# Editing a nanobody against Pseudomonas thioredoxin 1

The target is thioredoxin 1 from Pseudomonas.

Target sequence: MGVANTVIHDLNEYQRILKEHPLVIVLFTSPSCSACLGADKKFNAVAEKYAGRVKSLLLDPSQTPRIDEVDGTPTLLVYEKGDRVEILHGIGAPDEQQNLLECVFSDYAP

Starting nanobody, numbered sequentially along the chain: QVQLVESGGGLVQPGGSLRLSCAASGFPINKKRMSWVRQAPGEGFEWVSSILMPFLIEDGDSAKGRFTTSRDDAKNTLYLQMSNLQPEDTGVYYCATSRRYKDGWEFLSWGQGTQVTVSS

Predicted starting complex, target first:
């Protein structure tokens, strides 16, 4: 069960989610980000395939506490057992984003 | 059935170049994170590079500045262009499907490898 359009207001809540779930994938997007256009829909669609296996978060950095190395959008983070194992600064052009997201999810939750 | 077949290895003099190929079958290569891994004689495996997308390539210390990883999705083939080869680059080069771990890489499906020998 993916979590789309969630607002997380404090860092303790963010850290609790990372500790509570073996695998968390987070996408940061914002409305002012032209590279993010349609990324939320693609992320939600892929995340639904992995509901129950991957805790998925779609967040806006302007509404989320400061997370290290999230300096722009889109930014994709993968956490395994509470540790950040991957960060992607960008997820490709619109026609590449679906495939990239599918690769990342299947890579960590086969 | 997943199958990976490397080719393009051979004997080359120091400073020379080789292009390795890895033909994949049983899966689309653009749906998996692919890696090059090598093993020098008497040594363990060393991660060389990984590609998830053409704009997302990670290089190990041995590859930076000398080796270029790419793929051709239409041919379902992974490539490693090696330049300025030195004797310490001698070994068997494998392609593998892979996943990222916190402290490194896990390699899942492997080819049988192709021999690269750098010597005068």
């Amino acid at each position: 069960m993916g979590v789309a359009n969630t607002v997380i207001h404090d860092l303790n809540e963010y850290q609790r989610i990372l500790k509570e779930h073996p695998l968390v994938i987070v996408l940061f997007t914002s409305p002012s980000c032209s590279a993010c256009l349609g990324a939320d829909k693609k992320f939600n669609a892929v995340a639904e395939k992995y509901a129950g296996r991957v805790k998925s978060l779609l967040l806006d950095p302007s509404q989320t506490p400061r997370i290290d190395e999230v300096d722009g959008t889109p930014t994709l983070l993968v956490y395994e057992k509470g540790d950040r194992v991957e960060i992607l600064h960008g997820i490709g052009a619109p026609d590449e984003q679906q495939n990239l997201l599918e690769c990342v999810f299947s890579d960590y939750a086969p | 059935q997943v199958q990976l077949v490397e080719s393009g290895g051979g004997l080359v003099q120091p400073g020379g170049s080789l292009r390795l190929s890895c033909a994949a079958s049983g899966f689309p290569i653009n749906k998996k994170r692919m890696s090059w891994v090598r093993q020098a004689p008497g040594e363990g495996f060393e991660w060389v590079s990984s590609i998830l997308m053409p704009f997302l390539i990670e290089d190990g210390d041995s590859a930076k500045g000398r080796f270029t990883t790419s793929r051709d999705d239409a041919k379902n083939t992974l490539y490693l262009q090696m330049s300025n080869l030195q004797p310490e680059d001698t070994g068997v080069y494998y392609c593998a499907t892979s996943r990222r771990y916190k402290d490194g890489w896990e390699f899942l499906s492997w080819g049988q490898g192709t021999q690269v020998t750098v010597s005068s």

All structures and binding effects here are model predictions, and experiments might show otherwise.

## The CDR1 and CDR3 face

Trial 1. The binder's R99, in CDR3, forms a salt bridge with E80 on a target strand. What does R99->M do?

Result: The variant is predicted to bind much more weakly than its parent, the best design so far, and has no reliable docked position. Methionine is long but uncharged, so losing the ion pair is the likely cause.

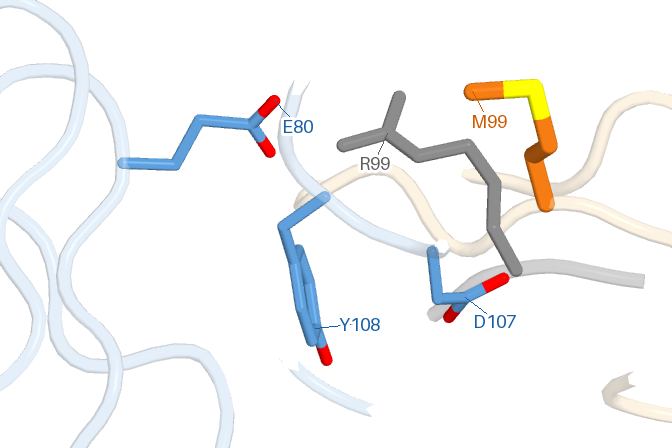
R99->M near target E80, D107 and Y108, with the old side chain gray, the new one orange and target residues blue. The close-ups each come from a single predicted structure, whose polar contacts are dashed; the text follows the consensus of the predictions, so the two can differ.

Trial 2. In CDR1, the binder's K31 hydrogen-bonds to target N99 and pairs with target E102. What follows from K31->L?

Result: Predicted binding is essentially unchanged, so the parent stays. Leucine only grazes target C103, S106 and D107. The lysine's bonds seem dispensable, perhaps because water competes well for them.

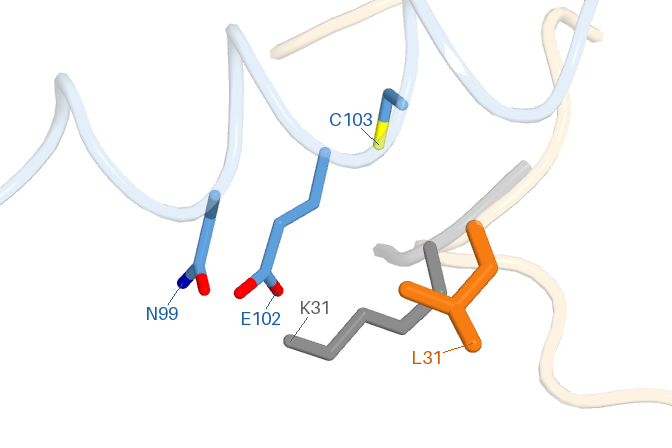
K31->L beside target N99, E102 and C103.

Trial 3. The binder's R33, also in CDR1, forms salt bridges with target E86, on a strand, and D107, on a helix. How does R33->K compare?

Result: The modelled interaction gets weaker, and the binder's placement becomes uncertain. Lysine keeps the charge, which suggests that arginine's reach and broad, hydrogen-bonding guanidinium group also matter.

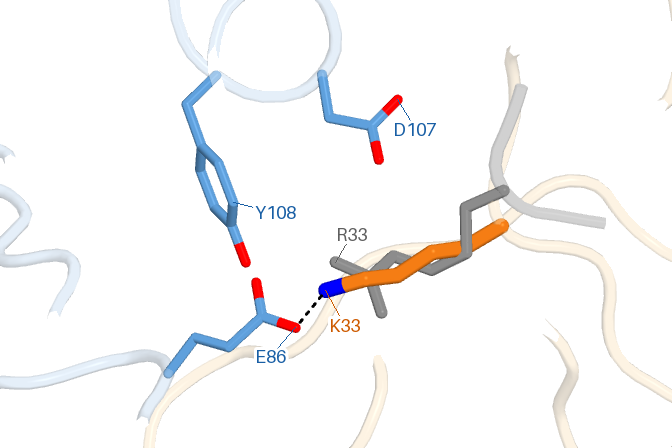
R33->K with target E86, D107 and Y108.

Trial 4. The binder's S98, in CDR3, lightly touches target D107. What happens with S98->T?

Result: Predicted binding stays about level, and the edit is dropped. Threonine makes the same faint contact, while binder K31 now rests against target N99. There appears to be room for the extra methyl group, but little use for it.

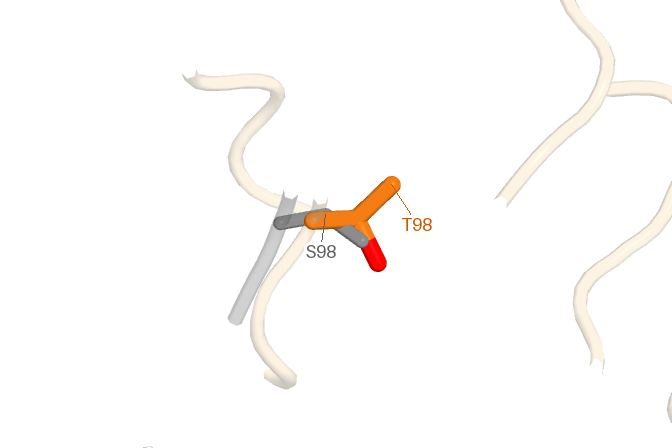
S98->T, with no target residue near enough to draw.

Trial 5. Binder R99 pairs with target E80. What does the polar replacement R99->N bring?

Result: Predicted binding is reduced, with no dependable pose. Asparagine can hydrogen-bond, but it is short and neutral, and probably cannot stand in for the salt bridge.

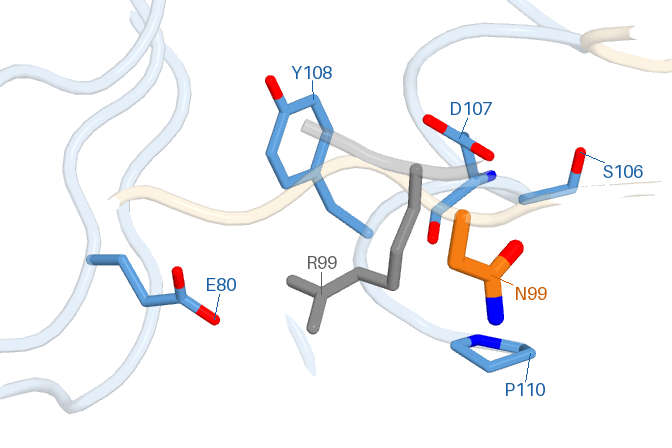
R99->N among target E80, S106, D107, Y108 and P110.

Trial 6. The binder's N30, in CDR1, has a backbone hydrogen bond to target N99. How does N30->S fare?

Result: The variant is predicted to bind about as tightly as the parent, which is retained. Serine keeps the bond, as expected if it depends little on this side chain.

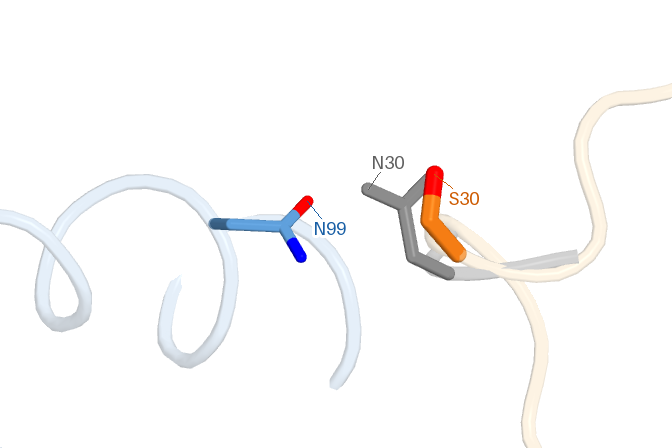
N30->S next to target N99.

Trial 7. Binder R33 links target E86 and D107. What is the effect of R33->Y?

Result: Predicted binding is far weaker, and no convincing complex emerges. Tyrosine offers a hydroxyl, but its rigid, neutral ring is probably a poor match for these carboxylates.

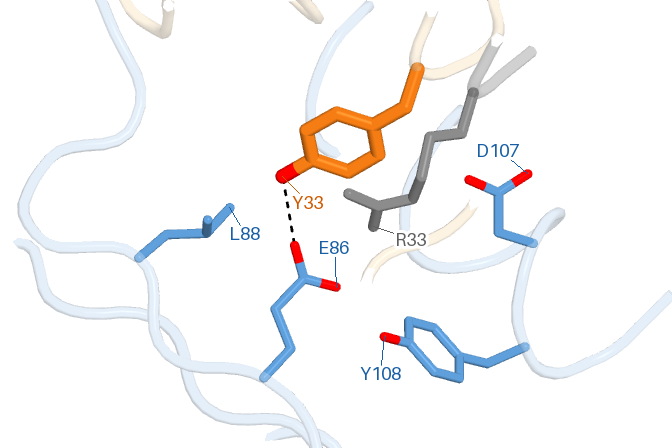
R33->Y with target E86, L88, D107 and Y108.

Trial 8. What happens when R99->I puts a branched side chain in place of the binder arginine that meets target E80?

Result: The modelled interaction gets much weaker, again without a trustworthy pose. Like methionine and asparagine, isoleucine has no charge to offer E80, the likely common problem.

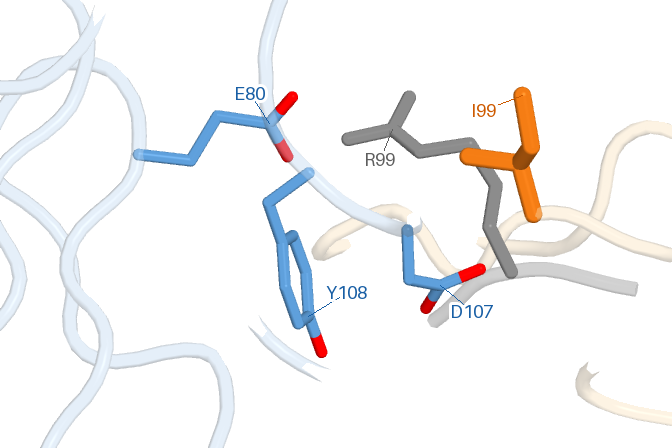
R99->I near target E80, D107 and Y108.

## CDR2 and neighboring CDR1

Trial 9. The binder's F55, in CDR2, lies against target I91 and G92 in a loop and E96 and L100 in a helix. What does F55->N do?

Result: Predicted binding is roughly unchanged, and the parent stays. Asparagine just brushes target E96, and binder L56 leaves target L88. Meanwhile, binder L52 packs against target L100, and binder Y101 and K102 engage target V85, the latter through a hydrogen bond between backbones. These gains may offset the missing ring.

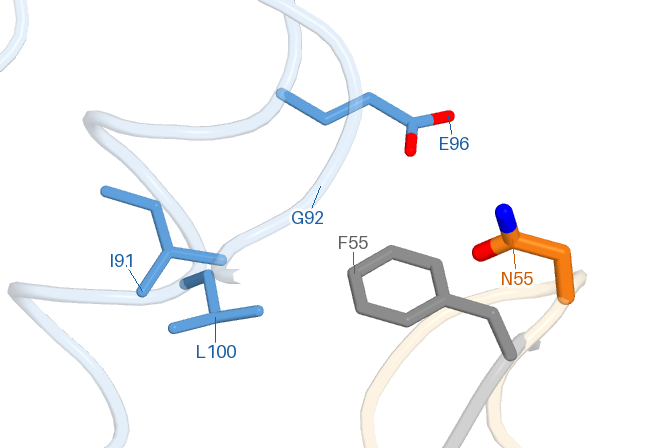
F55->N facing target I91, G92, E96 and L100.

Trial 10. With binder R33 bridging target E86 and D107, how does R33->Q compare?

Result: The variant is predicted to bind far more weakly, and its docking is uncertain. Glutamine can donate hydrogen bonds but is shorter and neutral. Taken with lysine and tyrosine, it suggests that this site needs both arginine's charge and its shape.

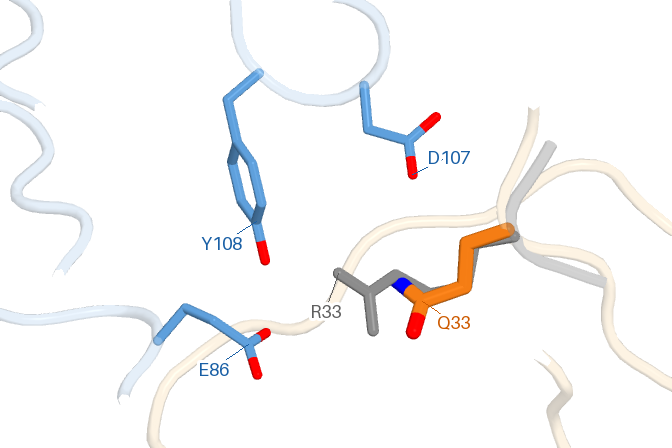
R33->Q beside target E86, D107 and Y108.

Trial 11. Binder R33 pairs with target E86 and D107, while binder E58, in CDR2, has no steady contact. What comes of R33->Q + E58->V?

Result: Predicted binding is greatly reduced, with no reliable pose. R33->Q alone produces a large drop, so this says little about E58->V except that it does not make up the loss.

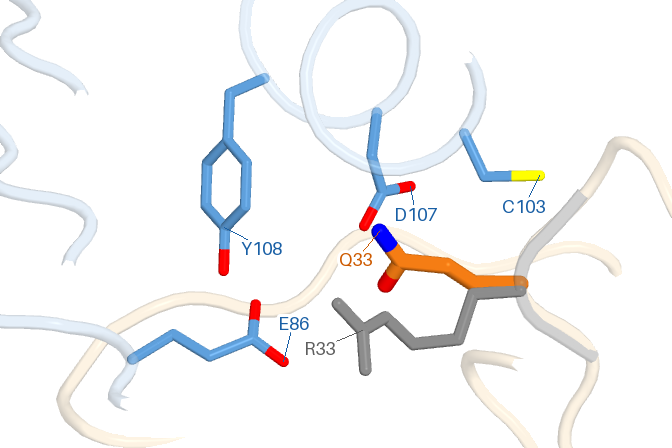
R33->Q near target E86, C103, D107 and Y108, with the variant laid onto the parent's pose.

## Around the target's helix and strands

Trial 12. Binder K31 bonds with target N99 and E102, whereas binder L108, in CDR3, makes no lasting contact. What does K31->T + L108->K do?

Result: Predicted binding is improved, and this variant becomes the parent. T31 only skims target N99, C103 and S106, while K108 hydrogen-bonds to the backbone of target D107. Binder R99 now packs against D107, and binder R33 gives up its salt bridge to that residue. A lysine plausibly suits this acidic area, but the edits arrive together and neither can claim the credit.

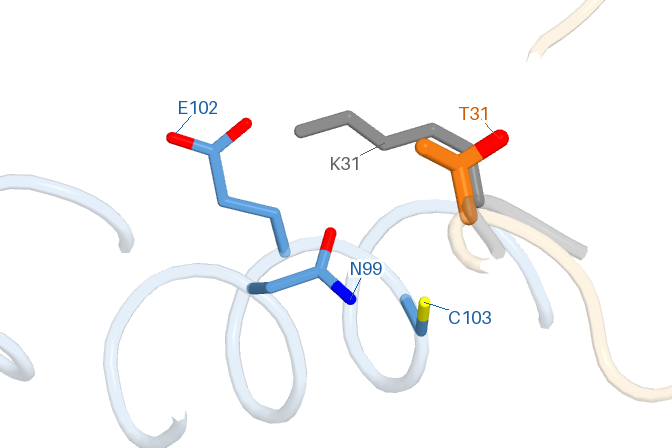
K31->T beside target N99, E102 and C103.

Trial 13. The binder's Y101, in CDR3, makes glancing contact with target E80 and V85. What follows from Y101->S?

Result: The variant is predicted to bind more tightly, and the edit is carried forward. Serine just grazes V85, so the contacts do not explain the gain. Shedding a bulky, underused ring may help the loop settle.

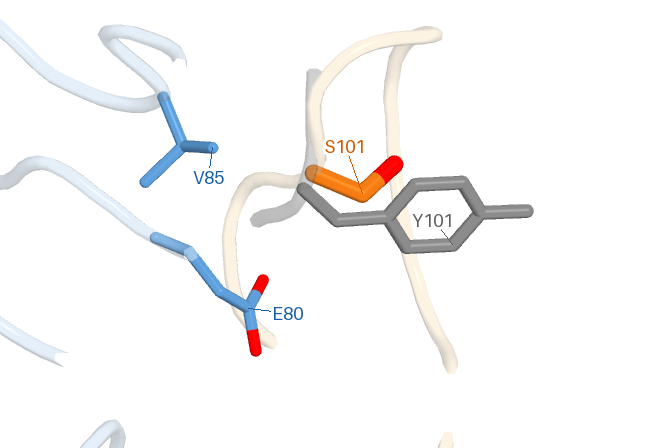
Y101->S near target E80 and V85.

Trial 14. The binder's M53, in CDR2, rests on target L100. How does M53->Q fare?

Result: The modelled interaction stays much the same, so methionine remains. Glutamine keeps the L100 packing and adds a hydrogen bond to target N99. That bond may merely repay the cost of taking an amide out of water.

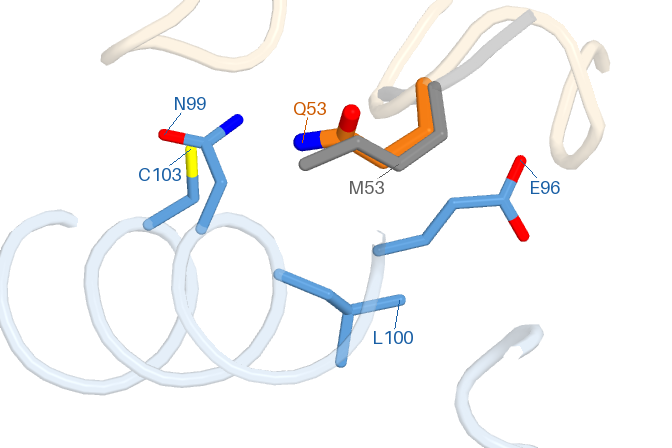
M53->Q among target E96, N99, L100 and C103.

Trial 15. In the current parent, binder R99 pairs with target E80 and also lies against target D107 and Y108. What is the effect of R99->P?

Result: Predicted binding is much weaker. Proline retains only the D107 contact. Binder R100 loses its backbone hydrogen bond to target Y108, and binder K102 abandons target D83 for E80. Binder R33 regains its salt bridge with D107, evidently too little to compensate. The missing charge is again the likely cause, perhaps compounded by proline's rigid backbone.

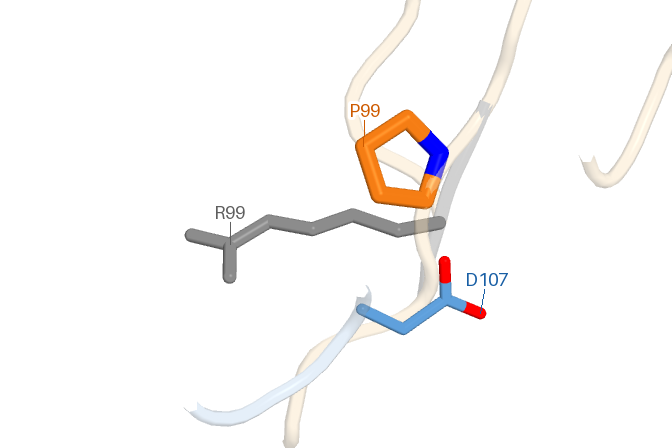
R99->P beside target D107, with the parent laid onto the new pose.

## The CDR2 packing surface and the CDR3 loop

Trial 16. In CDR2, binder L52 packs against target C103 and binder L56 against target L88. What happens with L52->G + L56->I?

Result: The modelled interaction gets far weaker. Neither new residue holds a steady contact, and binder F55 slips off target I91, G92 and E96. Binder M53 reaches target C103 and binder P54 meets target E96, suggesting a shifted loop. Lost hydrophobic packing is the probable cause, though the share of each edit is unknown.

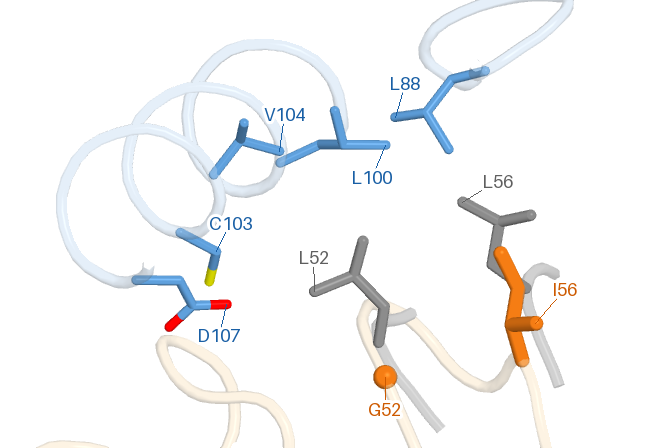
L52->G + L56->I with target L88, L100, C103, V104 and D107.

Trial 17. Binder S98 still only brushes target D107. What does S98->G bring?

Result: Predicted binding is stronger, and the variant takes over as parent. Glycine's own contact remains faint. Binder R33 gains a backbone hydrogen bond with target D107, while binder E106 comes close to the like-charged target E80. Since threonine makes little difference here, the benefit may come from glycine's backbone freedom.

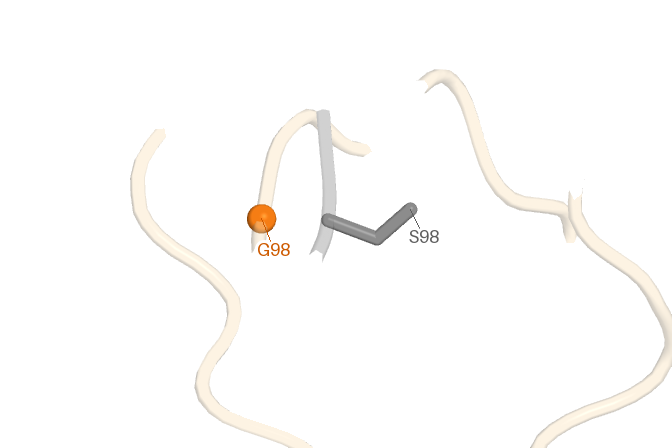
S98->G, with no target residue within drawing range.

Trial 18. Binder S101 lightly touches target E80 and V85, and binder K108 hydrogen-bonds to the backbone of target D107. What comes of S101->G + K108->L?

Result: The variant is predicted to bind more weakly, and the parent stands. G101 keeps the light contacts, but L108 has no steady partner. Binder R100 stops packing against target V85, although binder R33 recovers its salt bridge with D107. The drop is consistent with a useful role for K108, but the glycine could also be responsible.

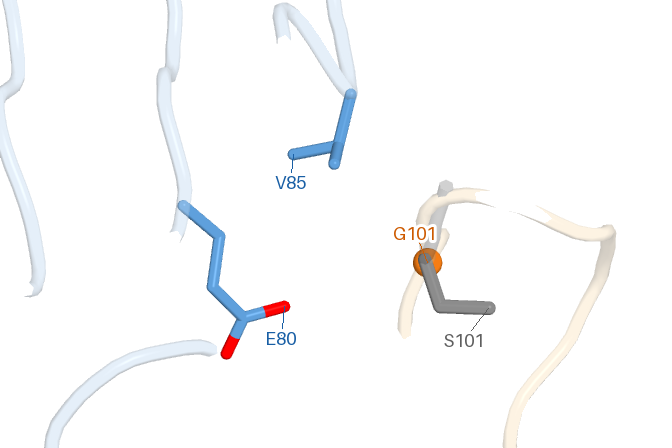
S101->G near target E80 and V85.

## What this target wants

The best design overall is the one from trial 17. It carries K31->T + S98->G + Y101->S + L108->K and is predicted to bind much more tightly than the starting nanobody, with a confidently modelled interface.

Final sequence: QVQLVESGGGLVQPGGSLRLSCAASGFPINTKRMSWVRQAPGEGFEWVSSILMPFLIEDGDSAKGRFTTSRDDAKNTLYLQMSNLQPEDTGVYYCATGRRSKDGWEFKSWGQGTQVTVSS

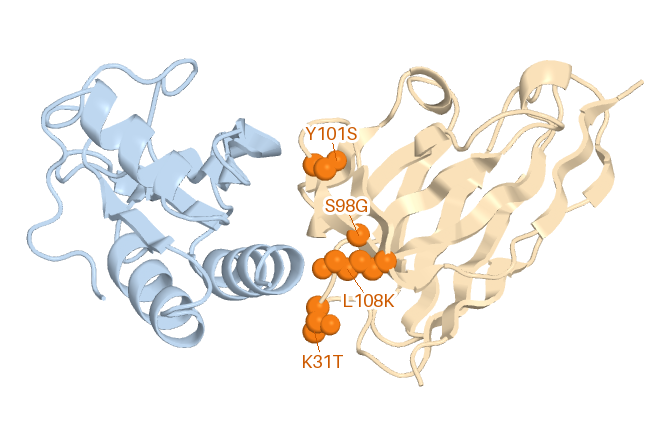
The whole final complex, with the target pale blue, the binder pale orange and side chains that differ from the start as orange spheres.

Above all, the predictions favor arginine at binder positions 33 and 99, facing target E86 and E80. Every replacement tried reduces predicted binding, even lysine at 33. Other basic residues extend the match to this acidic surface: binder K102 pairs with target D83, K108 bonds to the backbone of target D107, and R100 lies across target V85 and E86. Binder E58 and E106 sit near like charges, with no evidence that removing them would help.

In CDR2, the predictions favor keeping hydrophobic packing, with binder M53, F55 and L56 covering the target around L88, I91 and L100. Glutamine at 53 or asparagine at 55 is tolerated, but changing L52 and L56 together to glycine and isoleucine is best avoided.

Where the binder only grazes the target, the predictions favor small residues, glycine at 98 and serine at 101, while positions 30 and 31 accept the substitutions tried. The main thing to avoid is giving up either anchoring arginine.